Antibody Fv edits against a Eubacteriales acyltransferase

Target, an acyltransferase from Eubacteriales: MNVTFMNSDHDVADSERRAGMYHPKPIIVGDGCWIGANSLIMPGVTIGNGVVIAAGSVVTKDCESDCLYGGVPAKKIKEL

Starting Fv, numbered sequentially along each chain: VH: EVTLKESGPALVKPTQTLTLTCTFSGFSNEPYLLQGGWIRQPPGKALEWLANIFGFDVKLYNPSLKNRLTISKDTSKNQVVLTMTNMDPVDTATYYCARFEVGVIDVWGQGTMVTVSS VL: DIQMTQSPSSLSASVGDRVTITCLASEDIFGFVAWYQQKPGKAPKLLIYAADLLESGVPSRFSGSGSGTDYTLTISSLQPEDFATYYCQQTLNLPFTFGGGTKVEIK

All structures and binding outcomes here are computed predictions, not experimental measurements.

1. Heavy-chain F54L with light-chain F30V/L53Q is computed to be strongly unfavorable, so the starting design remains the running best. There, heavy-chain F54 (CDR-H2) rests on target V72, light-chain F30 (CDR-L1) covers target W34 and V52, and light-chain L53 (CDR-L2) grazes target I77 and K78. The mutant cannot be placed reliably on the target, perhaps because smaller side chains replace both rings.

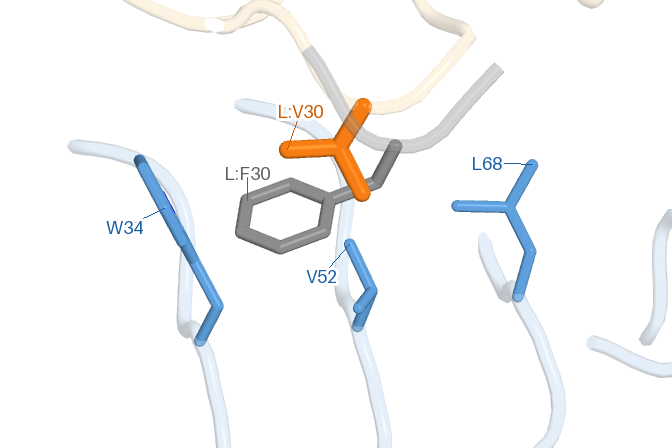
Light-chain F30V near target W34, V52 and L68, with the old side chain gray, the new one orange and target residues blue. Only one of the repeated predictions is pictured each time, with dashes for its possible hydrogen bonds; some don't hold up in repeat predictions, and the text doesn't count them.

2. Heavy-chain F56Y/G103M is expected to enhance affinity and becomes the running best. In CDR-H2, Y56 keeps the phenylalanine's contact with target V72 and adds V58. In CDR-H3, where glycine has no lasting contact, methionine reaches target A54 and G70. Either edit may help by burying more nonpolar surface.

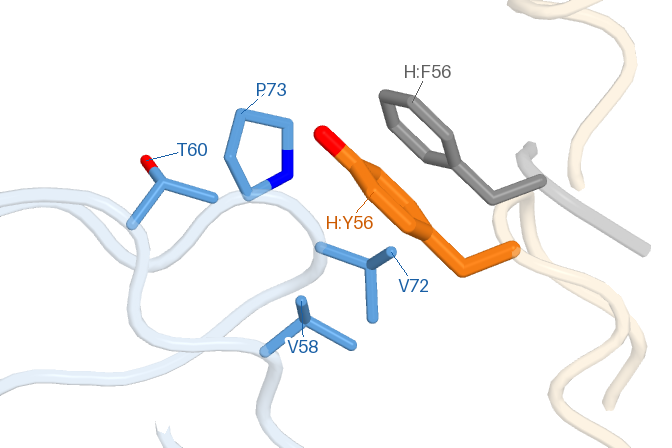
Heavy-chain F56Y with target V58, T60, V72 and P73.

3. With light-chain F32L/L92P, predicted binding is reduced, and the running best stands. F32 in CDR-L1 spans target loop residues V52 and A54 and strand residues L68 and I77, whereas leucine reaches only A54 and L68. In CDR-L3, P92 still meets target W34 but loses the backbone hydrogen bond to target A55, plausibly because proline lacks an amide hydrogen and constrains the loop.

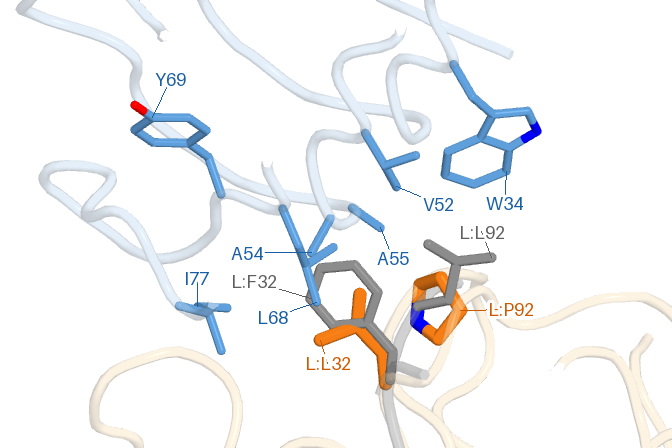
Light-chain F32L/L92P with target W34, V52, A54, A55, L68 and I77.

4. Heavy-chain F54I has a negative predicted effect and is not kept. Isoleucine still touches target V72, but heavy-chain Q35 loses its hydrogen bond to that residue's backbone, and heavy-chain Y56 loses target V58 and V72. The flat ring seems to support its neighbors in a way that a branched side chain does not.

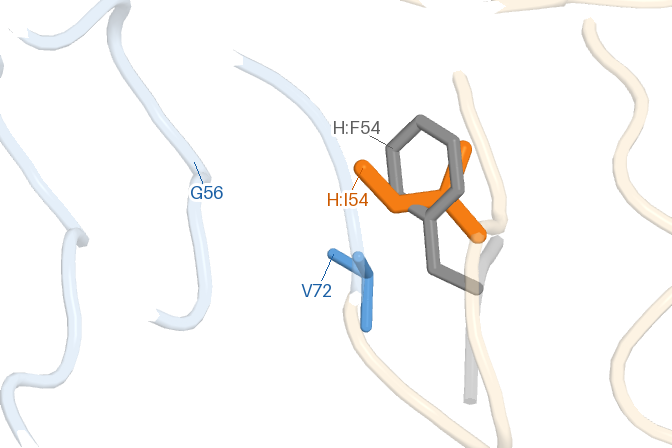
Heavy-chain F54I with target G56 and V72.

5. Heavy-chain Q35P with light-chain F32R is expected to reduce affinity greatly, leaving the running best in place. No dependable binding mode emerges. Proline removes the CDR-H1 side chain that hydrogen-bonds to target V72, while arginine brings a charge to the hydrophobic patch around target L68 and I77. Either could be responsible.

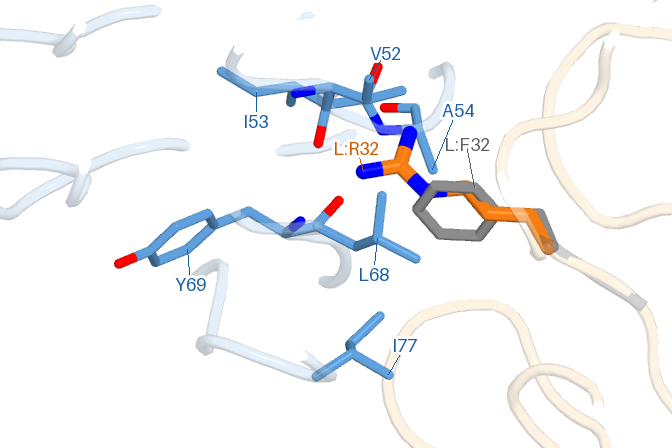
Light-chain F32R laid onto the earlier design's pose, with target V52, A54, L68 and I77.

6. For heavy-chain W54's predecessor and nearby loops, the edits are heavy-chain F54W/G55E/V102N with light-chain N93S; predicted binding is improved, and all are carried forward. In CDR-H2, the larger W54 ring covers target G71 as well as V72, and E55 lies against target V72 and P73, where glycine only brushes V72. In CDR-H3, N102 keeps target I77 but gives up K75, while S93 in CDR-L3 loses target W34 and merely skims A55. Heavy-chain Y56, V58 and M103 also gain target P73, V72 and I77, respectively. Fuller enclosure of the target's G71–P73 loop probably outweighs the losses.

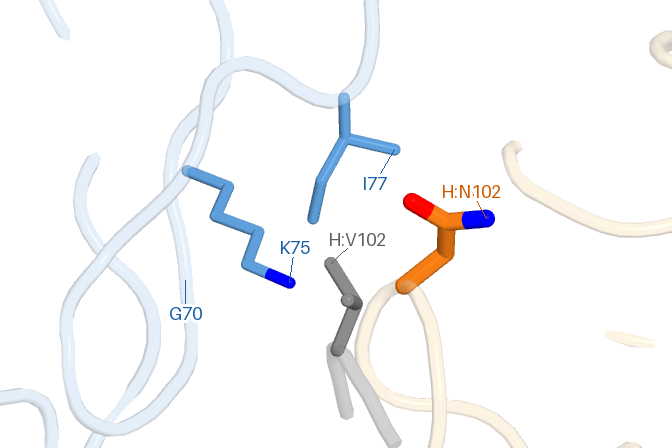
Heavy-chain V102N with target G70, K75 and I77.

7. Light-chain D52Y/L92P/F96S is computed to be highly unfavorable and is discarded. In the running best, D52 (CDR-L2) forms a salt bridge with target K78, L92 hydrogen-bonds to the backbone of target A55, and F96 (CDR-L3) lightly touches A55. The mutant has no trustworthy pose, so the lost charge and the proline are only likely causes.

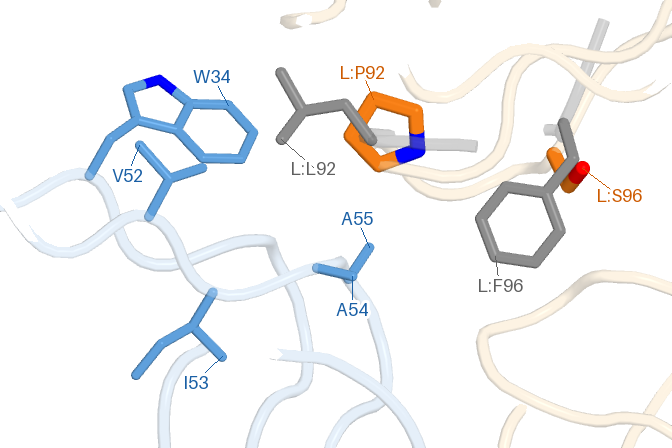
Light-chain L92P/F96S with target W34, V52, A54 and A55.

8. Heavy-chain Q35I/Y56L/N102F with light-chain Y49W sharply reduces predicted binding and is not retained. Heavy-chain L56 loses the tyrosine's hold on target V72 and P73, and I35 loses the glutamine's now marginal contact with V72. Light-chain L53 also parts from target K78. Heavy-chain F102 adds target K75, and light-chain W49, in the framework, settles more fully on target I77, but these gains apparently cannot offset the losses.

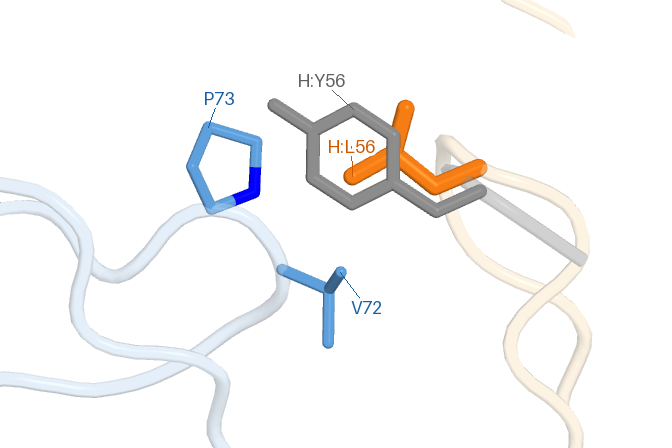
Heavy-chain Y56L with target V72 and P73.

9. The predicted effect of heavy-chain F100I is positive, making this mutant the running best. Neither side chain at this CDR-H3 position has a persistent contact with the target, so the contacts do not explain the gain.

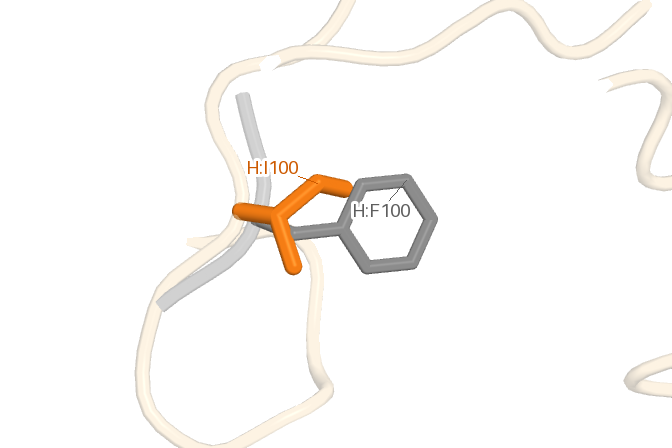
Heavy-chain F100I, with no target residue close enough to be drawn.

10. Light-chain L92V leaves predicted binding essentially unchanged and is not adopted. Valine preserves both the contact with target W34 and the backbone hydrogen bond to A55, which suggests that leucine's extra length is dispensable. Heavy-chain E55 loses target V72 at no evident cost.

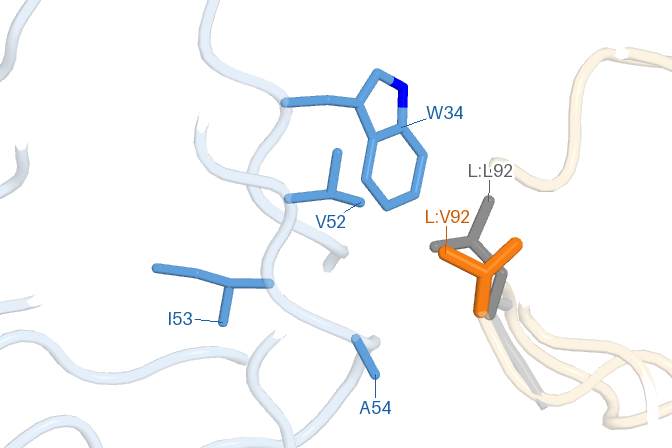
Light-chain L92V with target W34, V52, I53 and A54.

11. Light-chain T91S is computed to be about neutral, and the running best keeps threonine. Both residues at this CDR-L3 position only graze target A54, so the methyl group appears to matter little.

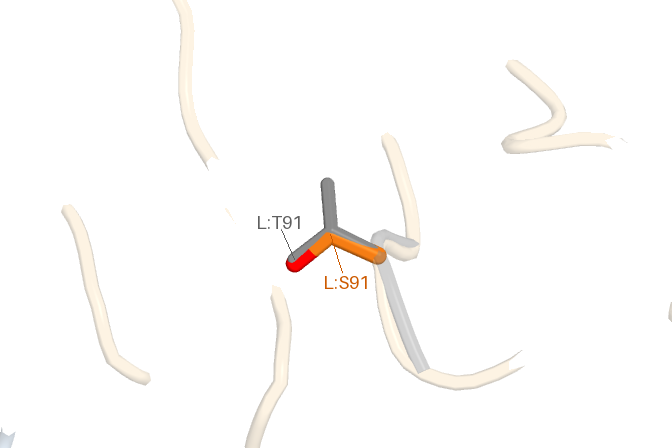
Light-chain T91S, with no target residue near enough to be shown.

12. Light-chain F32P is expected to reduce affinity and is set aside. Proline retains target L68 but loses V52, A54 and I77. This isolated edit supports the inference that the phenyl ring is valuable for bridging the hydrophobic patch, although proline may also distort CDR-L1.

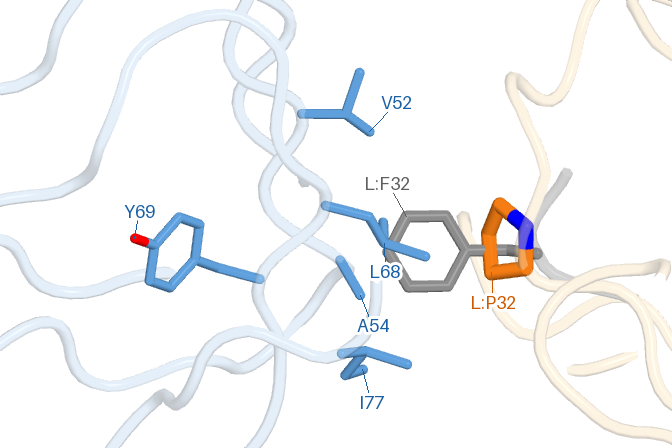
Light-chain F32P with target V52, A54, L68, Y69 and I77.

13. Heavy-chain L60H with light-chain F30H/F96W is computed to be favorable and becomes the running best. Heavy-chain H60 (CDR-H2) lies against target G56, as leucine does, and adds a hydrogen bond to its backbone. Light-chain H30 keeps target W34 and V52, W96 loses a faint contact with target A55, and F32 gains target Y69. Heavy-chain E55 and N102 lose target V72 and I77, respectively, and heavy-chain E101 loses a salt bridge to target K75. The new hydrogen bond may contribute, but no edit is tested alone.

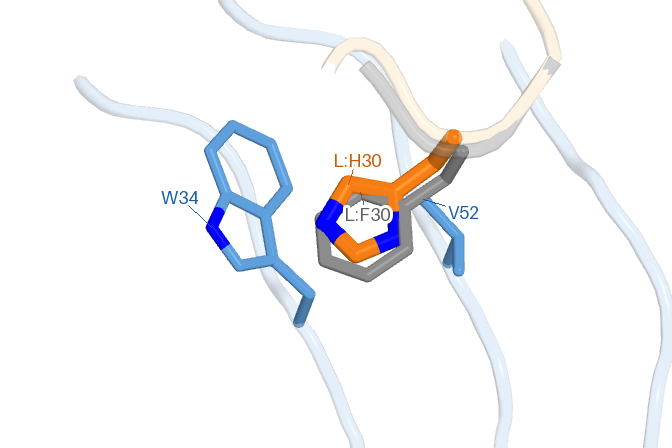
Light-chain F30H with target W34 and V52.

14. With heavy-chain W54R/E55D/Y56H and light-chain F32Y, the predicted effect is strongly negative, and none of the edits is kept. The complex is too uncertain for new contacts to be read. The heavy-chain edits make the surface facing target G71, V72 and P73 more polar, and tyrosine adds a hydroxyl to the ring over target L68 and I77. Either change could disturb a largely nonpolar fit.

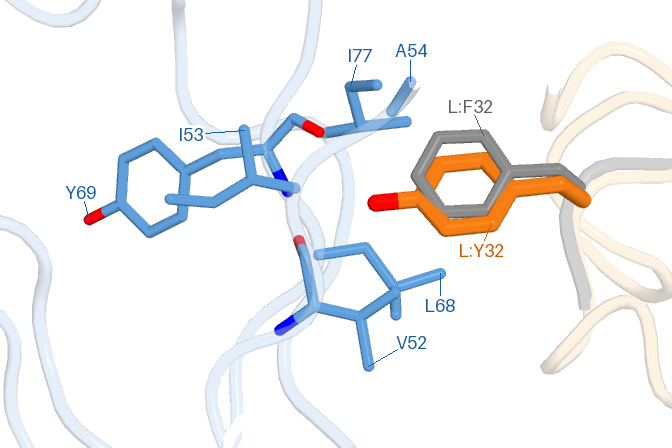
Light-chain F32Y laid onto the earlier design's pose, with target V52, A54, L68, Y69 and I77.

15. Light-chain A50Q/L92I reduces predicted binding, so the running best stands. Q50 in CDR-L2 keeps the backbone hydrogen bond to target K78 but shifts its packing from K78 to I77. I92 keeps target W34 and the bond to A55 while adding A54, and light-chain F32 loses target Y69. Crowding around F32 is possible, but the contacts do not clearly explain the decline.

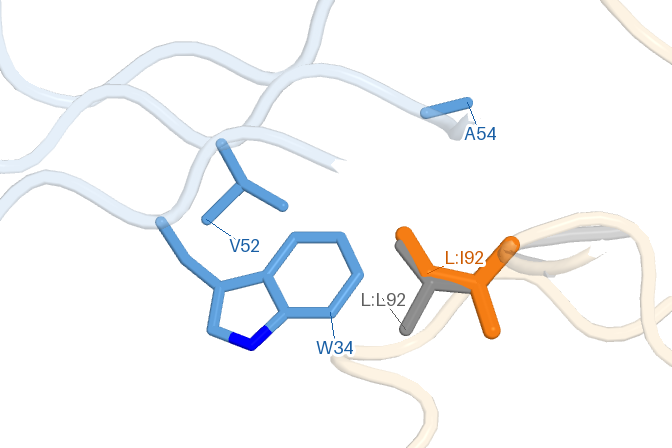
Light-chain L92I with target W34, V52 and A54.

The overall best is mutant 13, carrying heavy-chain F54W/G55E/F56Y/L60H/F100I/V102N/G103M and light-chain F30H/N93S/F96W. Its interface is modelled with confidence, and its predicted binding is far better than that of the starting design.

Final sequence: VH: EVTLKESGPALVKPTQTLTLTCTFSGFSNEPYLLQGGWIRQPPGKALEWLANIWEYDVKHYNPSLKNRLTISKDTSKNQVVLTMTNMDPVDTATYYCARIENMVIDVWGQGTMVTVSS VL: DIQMTQSPSSLSASVGDRVTITCLASEDIHGFVAWYQQKPGKAPKLLIYAADLLESGVPSRFSGSGSGTDYTLTISSLQPEDFATYYCQQTLSLPWTFGGGTKVEIK

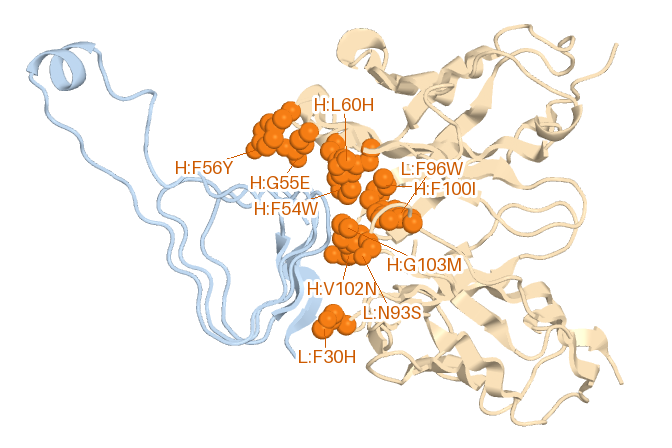
The whole final complex, with the target pale blue, the binder pale orange and side chains that differ from the start as orange spheres.

On the heavy chain, the predictions favor enclosing the target's G71–P73 loop with large aromatic residues at 54 and 56, supported by E55 and V58. The favored design also extends M103 toward target G70 and I77, and uses the polar side chains of Q35 and H60 to hydrogen-bond to the target backbone at V72 and G56. Isoleucine is preferred to phenylalanine at heavy-chain 100, despite having no steady contact.

On the light chain, the predictions favor phenylalanine at 32 across target V52, A54, L68, Y69 and I77. They also lean toward a ring at 30 against target W34, and a small residue at 50 and an acid at 52 beside target K78, though these preferences rest on combined edits. Leucine or valine serves at light-chain 92, with the backbone bond to target A55 intact. The edits to avoid, by these predictions, are those that replace interface rings with aliphatic or charged side chains, or that put proline at heavy-chain 35 or light-chain 32 or 92.